# Editing an antibody Fv against a DUF1659 domain-containing protein

The target, a DUF1659 domain-containing protein from Bacillaceae: MAQSLIQQSQLRLVFEVGTDEAGKPMYRRKSFNNMKVTATPEQLLAVSQALASLQTYPLAQIERSDMHFITN

The starting Fv, numbered sequentially along each chain: VH: EVQLVQSGAEVKKPGESLKISCKGSGYNFTKSSIGWVRQMPGKGLEWMGIIFLSYSITRYSPSFQGQVTISADKSISTAYLQWSSLKASDTAMYYCARAKGLLLRYDFWGQGTLVTVSS VL: DIQMTQSPSSLSASVGDRVTITCRASQSVKLNLNWYQQKPGKAPKLLIYAASNLRSGVPSRFSGSGSGTDFTLTISSLQPEDFATYYCQQYSGFLSTFGQGTKVEVK

Predicted complex (target, then binder):
């Protein structure tokens, strides 16, 4: 029977850095690898707020990307 | 088109409970946030709190923490504002408003729900 | 909790006037400041976001400036439809506060 094992977790912070010539929002992303796979949304938001405080652009979104290995 | 439709006006007595609703349509409800704003008669806007639907996280103004509950039912694209025990001072207009993600930028607003609490 | 103080609380103006409204935060909110317009009996409308960005569909006579603690909304040439109450809103730390509002009245 195949199993799915969470192996890696990445946190991505998405900052709004301005608008393009058409007035559409522009974004900059910053990634942090090797996050604990047990991190909760509250923990990730708290860390993201702390990191956002070190710079001037508004934090528009956070994203979590998990990598799983499929094993037997 | 994006719409936020709130439940109808309410007339209540002090001590009664109340739950008002805000139904979103015309956009991806779960990728948004819904804020609640109070406006007492003749007064300005007061930010009450927000639910970040993508993260299932709520935040409250210190002035409203413990006074109200913000919740949502994602399956019907509806956010709620709830009191366990109303006071006369809760008489106000209550707006819901949509924001994208974590930006508390309210680009679309509901029509408001008038709540009157009197004995 | 970050306090937002608008100035003035009200003003009288004529069509064509340049109108300036200020908003002061009790501590830095960086660029996390929006402006809204509200007419009687209506929900507020977003005009300016992130201190200086004009929302799509908002007339170019509206502009915003400032950062940190001091912010300004300017209407370069007031039109009849601009008589309303204006609110600033900060959104630092995933919390928010509105200013008390500025009523712009016909002179």
């Amino acid at each position: 029977m195949a199993q799915s094992l969470i192996q890696q977790s990445q946190l991505r912070l998405v900052f709004e850095v301005g608008t393009d010539e058409a007035g559409k929002p522009m974004y900059r992303r910053k990634s942090f690898n090797n996050m604990k796979v047990t991190a909760t949304p509250e923990q990730l938001l708290a860390v993201s707020q702390a990191l956002a405080s070190l710079q001037t652009y508004p934090l528009a979104q956070i994203e979590r990307s998990d990598m799983h290995f499929i094993t037997n | 088109e994006v719409q936020l439709v709130q439940s109808g006006a309410e007339v209540k007595k002090p001590g009664e409970s109340l739950k008002i609703s805000c139904k979103g349509s015309g956009y991806n409800f779960t990728k948004s946030s819904i804020g609640w704003v109070r406006q007492m008669p003749g007064k300005g806007l007061e930010w009450m709190g927000i639910i970040f639907l993508s993260y299932s996280i709520t935040r409250y103004s210190p002035s409203f923490q413990g006074q109200v509950t913000i919740s949502a039912d994602k399956s019907i694209s509806t956010a709620y504002l709830q009191w366990s025990s109303l006071k006369a001072s809760d008489t106000a207009m209550y707006y819901c408003a949509r924001a994208k993600g974590l930006l508390l930028r309210y680009d679309f607003w509901g029509q408001g729900t008038l709540v009157t609490v009197s004995s | 909790d970050i306090q937002m103080t608008q100035s003035p609380s009200s003003l009288s103006a004529s069509v064509g006037d340049r109108v300036t409204i200020t908003c002061r935060a009790s501590q830095s909110v960086k660029l996390n400041l929006n402006w809204y317009q509200q007419k009687p009996g209506k929900a507020p409308k977003l005009l300016i976001y992130a201190a200086s960005n004009l929302r799509s569909g908002v007339p170019s006579r509206f502009s915003g400036s400032g950062s940190g603690t001091d912010f300004t909304l300017t209407i370069s040439s007031l039109q009849p439809e601009d008589f309303a109450t204006y609110y600033c809103q900060q959104y630092s730390g995933f919390l928010s506060t509105f200013g008390q509002g500025t009523k712009v009245e016909v002179k």

Binding has not been measured; every structure and outcome here is a computational prediction.

## 1. VH L103G/R105G

Carrying VH L103G/R105G, the binder is predicted to attach much less firmly. In the starting design, which remains the reference, these CDR-H3 residues anchor the loop: Leu103 lies against target Pro58 and Ala60, and Arg105 forms a salt bridge with target Glu16. Glycine offers neither bulk nor charge, and the variant has no reliable binding pose.

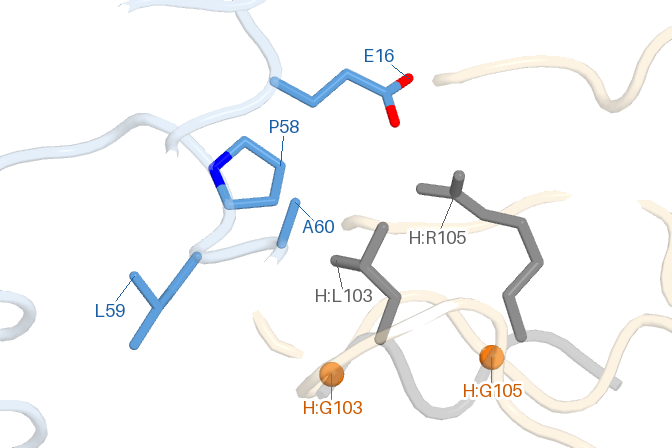
VH L103G/R105G near target Glu16, Pro58 and Ala60, with old side chains gray, new ones orange and target residues blue. Throughout, dashed lines are the polar contacts of just the one model drawn; only those that persist from model to model count as bonds in the text.

## 2. VL Y49L/Y91L/G93V

Introduced into this binder, VL Y49L/Y91L/G93V is a predicted setback. Framework Tyr49 grazes target Glu16, Thr19 and Gly23, and CDR-L3 Tyr91 grazes target Pro58; neither leucine holds a contact. VL Val93 gains packing against target Gln49, but VH Leu103 loses target Pro58. These losses may outweigh the gain.

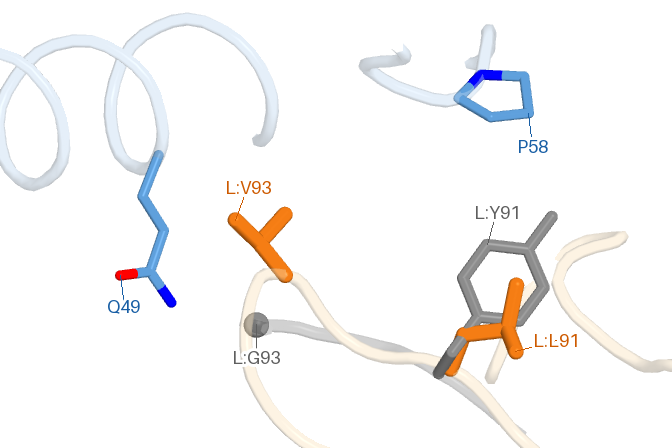
VL G93V and Y91L with target Gln49 and Pro58.

## 3. VL N32Y/L33F/G93A

VL N32Y/L33F/G93A improves modelled binding and becomes the reference. In CDR-L1, Asn32 only brushes target Pro58, whereas Tyr32 packs against it and hydrogen-bonds to the backbone of target Leu59. An aromatic ring suits proline's nonpolar face, making this the likeliest contributor, though it is not isolated. VL position 33 stays out of contact, VL Ala93 skims target Gln49 as glycine did, and VH Leu103 loses target Pro58.

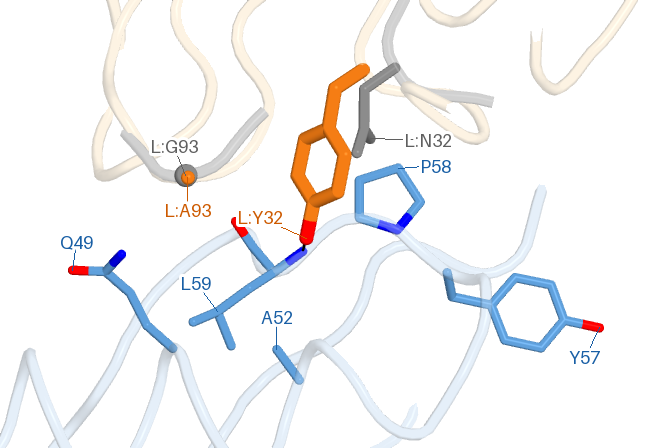
VL N32Y and G93A with target Gln49, Pro58 and Leu59.

## 4. VH R59P/L103F and VL Y91P

The predicted effect of VH R59P/L103F with VL Y91P is much weaker binding. No dependable pose emerges. In the reference, CDR-H2 Arg59 pairs with target Glu42, VH Leu103 covers target Ala60, and VL Tyr91 lightly meets target Pro58. The lost charge, a bulkier ring or backbone strain from the prolines could each be responsible.

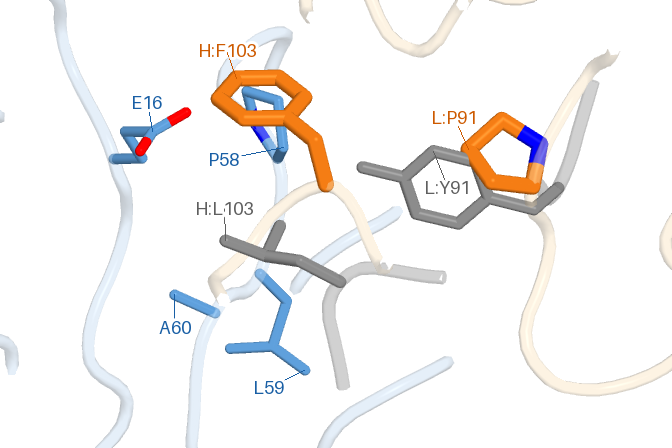
VH L103F and VL Y91P laid onto the reference pose, near target Pro58, Leu59 and Ala60.

## 5. VH I57F/R105Y and VL Y32S

As modelled, VH I57F/R105Y with VL Y32S is a large loss for binding. CDR-H2 Ile57 normally nestles against Pro41, Glu42 and Leu45 on a target helix, where phenylalanine may fit poorly. VH Tyr105 lacks the charge to pair with target Glu16, and VL Ser32 has no ring for target Pro58. With the pose uncertain, these effects cannot be separated.

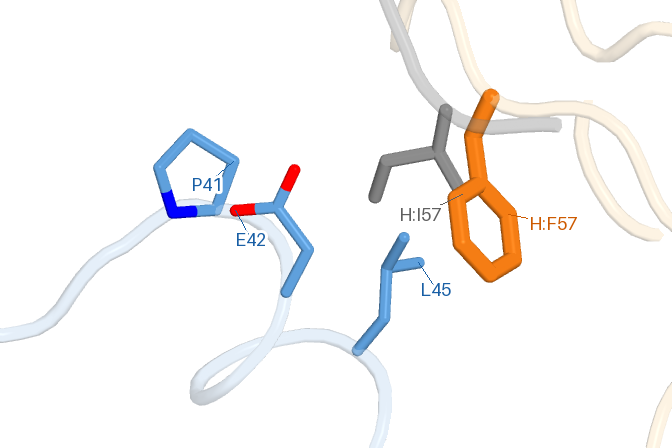
VH I57F with target Pro41, Glu42 and Leu45.

## 6. VL Y32F/Y91F/F94L

Carrying VL Y32F/Y91F/F94L, the binder is expected to attach less firmly. Phe32 packs on target Tyr57 and Pro58, but without a hydroxyl it loses the bond to the target Leu59 backbone, a plausible cost. VL Phe91 slips out of contact, while VL Leu94 retains phenylalanine's packing on target Leu45 and Gln49. VH Leu103 regains target Pro58, evidently without compensating.

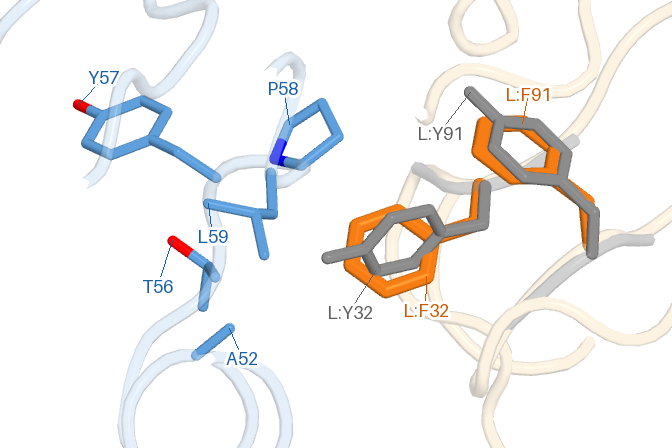
VL Y32F and Y91F with target Tyr57, Pro58 and Leu59.

## 7. VH R59E and VL A93D

Introduced together, VH R59E and VL A93D are a major predicted setback. Glutamate replaces the arginine that pairs with target Glu42, probably turning attraction into repulsion. Aspartate adds another negative charge where VL Ala93 skims target Gln49. The variant cannot be placed on the target with confidence.

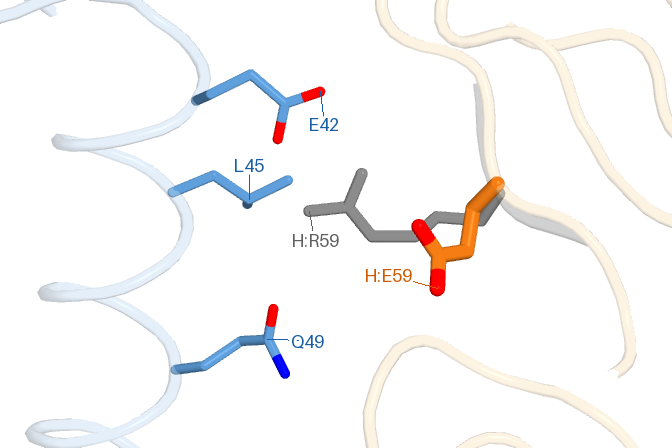
VH R59E laid onto the reference pose, near target Glu42, Leu45 and Gln49.

## 8. VH R105V and VL K30G/F94Y

VH R105V with VL K30G/F94Y severely impairs computed binding. VH Val105 gives up the salt bridge to target Glu16, and VL Gly30 drops lysine's hydrogen bonds to the backbone of target Ser53 and Gln55. VL Tyr94 keeps target Gln49 and trades packing on target Leu45 for a bond to the target Leu59 backbone. Losing the long, positive side chains probably dominates.

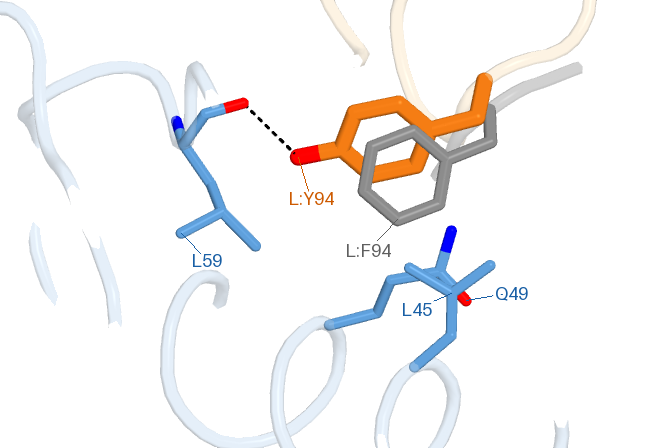
VL F94Y with target Leu45, Gln49 and Leu59.

## 9. VH Y55F and VL L31I/Y32P

The predicted effect of VH Y55F with VL L31I/Y32P is weaker binding. In CDR-H2, Phe55 loses tyrosine's bond to the target Ile62 backbone but packs on target Ile62 and Pro41. In VL, Ile31 loses leucine's contact with target Pro58, Pro32 keeps that contact without bonding to target Leu59, and the unedited Lys30 loses its hydrogen bonds. Proline may be distorting CDR-L1.

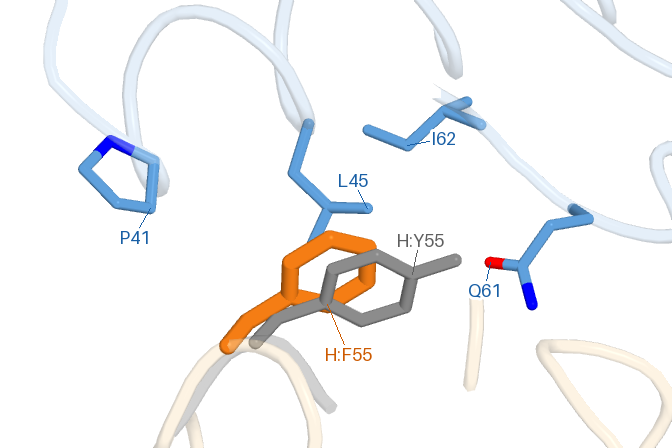
VH Y55F with target Pro41 and Ile62.

## 10. VH Y55F/K100R and VL S92Y

By the prediction, VH Y55F/K100R with VL S92Y is a gain for binding, and all three edits enter the reference. VH Phe55 again packs on target Ile62 without the hydrogen bond, suggesting that variant 9 suffers mainly from its VL edits. VH Arg100 and VL Tyr92 just reach target Ala60 and Ser53, respectively, where their predecessors make no steady contact. VH Leu102 also gains target Ile62. These modest additions do not single out a cause.

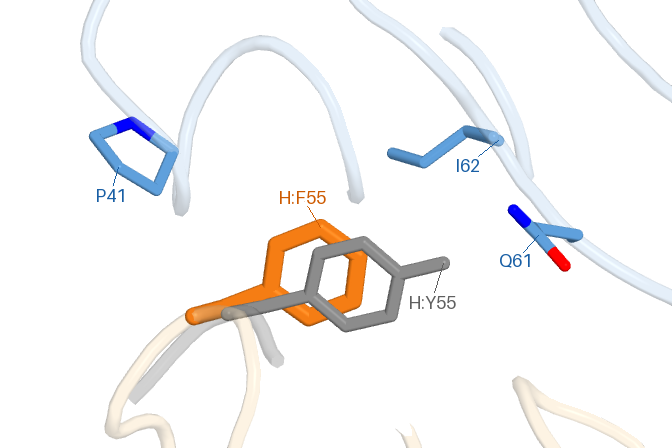
VH Y55F with target Pro41, Gln61 and Ile62.

## 11. VH G101P/R105H and VL Y49D

Carrying VH G101P/R105H and VL Y49D, the binder is predicted to attach less firmly. VH His105, shorter than arginine and mostly neutral, loses target Glu16. VL Asp49 puts a like charge beside that same glutamate, which tyrosine merely grazes. This poorer charge match probably outweighs VH Leu103's new packing on target Glu16 and Pro58. VH Pro101 adds only a faint touch on target Gln61.

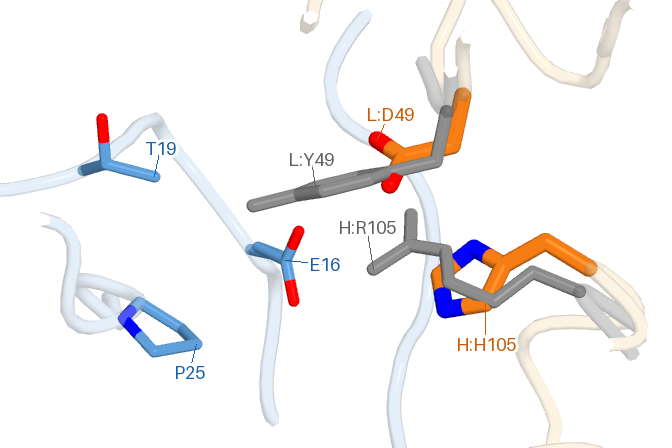
VL Y49D and VH R105H with target Glu16, Thr19 and Pro25.

## 12. VH F55I/I57L and VL Y32N

In this binder, VH F55I/I57L with VL Y32N is a computed setback. VH Ile55 loses target Ile62 and only brushes target Pro41 and Leu45. VH Leu57 preserves isoleucine's contacts, but nearby VH Arg59 loses its salt bridge. VL Asn32 surrenders tyrosine's packing and hydrogen bond. Added packing by VH Leu103 and VL Phe94 on the target's Pro58–Leu59 loop apparently cannot make up for these losses.

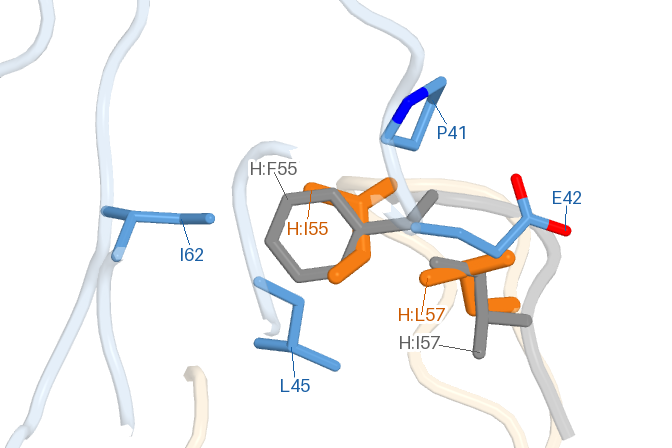
VH I57L and F55I with target Pro41, Glu42, Leu45 and Ile62.

## 13. VH R105D and VL A93M

VH R105D with VL A93M greatly impairs predicted binding. VH Asp105 carries the same charge as target Glu16 and makes no lasting contact. VL Met93 goes beyond alanine's light touch, hydrogen-bonding through its own backbone to target Gln49. As with other replacements of VH Arg105, the missing salt bridge is the likely liability.

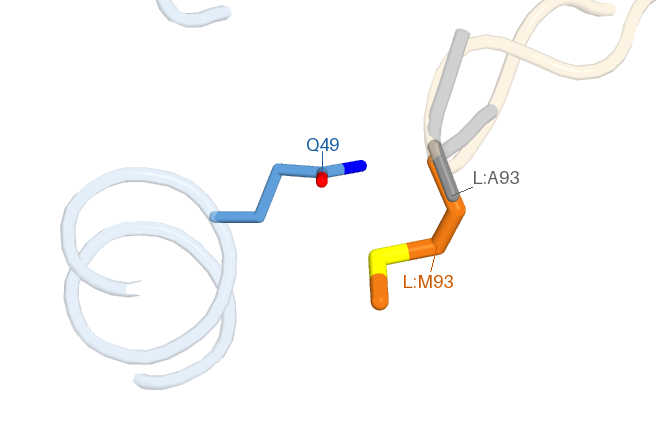
VL A93M with target Gln49.

## 14. VL Y91D/F94Y

The predicted effect of VL Y91D/F94Y is stronger binding, and the pair joins the reference. Tyr94 keeps phenylalanine's packing on target Leu45 and Gln49 and adds hydrogen bonds to their backbone. VL Asp91 loses tyrosine's faint contact with target Pro58, so contacts show no direct benefit from it. VH Phe55 gains target Pro41, and VH Leu103 gains target Pro58 and Leu59. Unlike variant 8, this one pairs VL Tyr94 with intact VH Arg105 and VL Lys30, which may explain the difference.

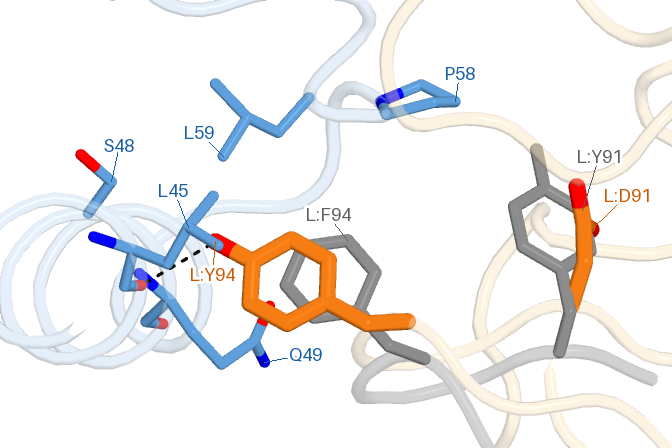
VL F94Y and Y91D with target Leu45, Gln49 and Pro58.

## 15. VH F55S/L103T

As computed, VH F55S/L103T is a large loss for binding, leaving no trustworthy pose. In the reference, Phe55 covers target Pro41 and Ile62, while Leu103 spans target Pro58, Leu59 and Ala60. Small polar side chains probably leave these hydrophobic patches poorly covered.

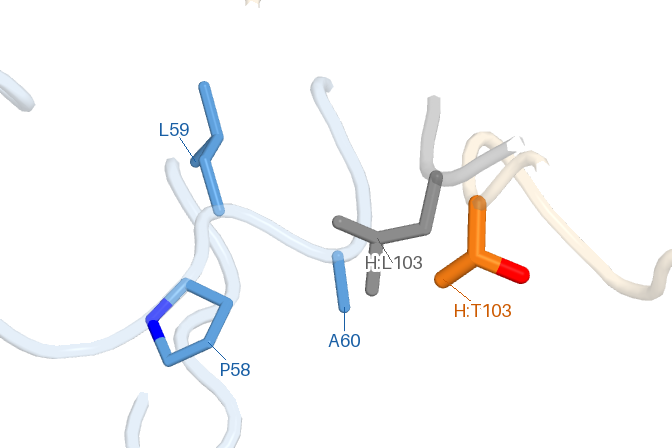
VH L103T with target Pro58, Leu59 and Ala60.

## The resulting design

Variant 14 is the best overall, with a confidently modelled interface and far better predicted binding than the start. It carries VH Y55F/K100R and VL N32Y/L33F/Y91D/S92Y/G93A/F94Y.

Its sequence: VH: EVQLVQSGAEVKKPGESLKISCKGSGYNFTKSSIGWVRQMPGKGLEWMGIIFLSFSITRYSPSFQGQVTISADKSISTAYLQWSSLKASDTAMYYCARARGLLLRYDFWGQGTLVTVSS VL: DIQMTQSPSSLSASVGDRVTITCRASQSVKLYFNWYQQKPGKAPKLLIYAASNLRSGVPSRFSGSGSGTDFTLTISSLQPEDFATYYCQQDYAYLSTFGQGTKVEVK

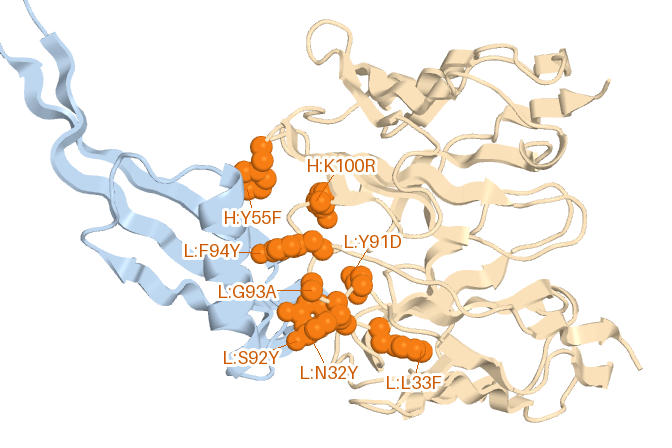
The final complex, with the target pale blue, the binder pale orange and side chains that differ from the start as orange spheres.

## What the predictions favor

Every variant combines edits, so preferences at individual positions are inferences.

The predictions favor hydrophobic cover for the target's loop and strand from Pro58 to Ile62. VH Leu102 and Leu103 supply it, with Leu102, never edited, also pairing backbone to backbone with target Ala60. An aromatic ring at VH 55 and an aliphatic side chain at VH 57 extend that cover to the target helix around Pro41 and Leu45.

Tyrosine is favored at VL 32 and VL 94, where it can both pack and hydrogen-bond to target backbone. VL Lys30 bonds to the backbone of target Ser53 and Gln55, and in the final model VL Tyr49 bonds to that of target Gly23.

Target Glu16 and Glu42 call for positive partners, supplied by VH Arg105 and Arg59; every variant replacing either arginine is predicted to bind worse. The predictions argue against acidic residues near those glutamates, small or polar residues at VH 55 and 103, and any of the tested replacements for VL Tyr32.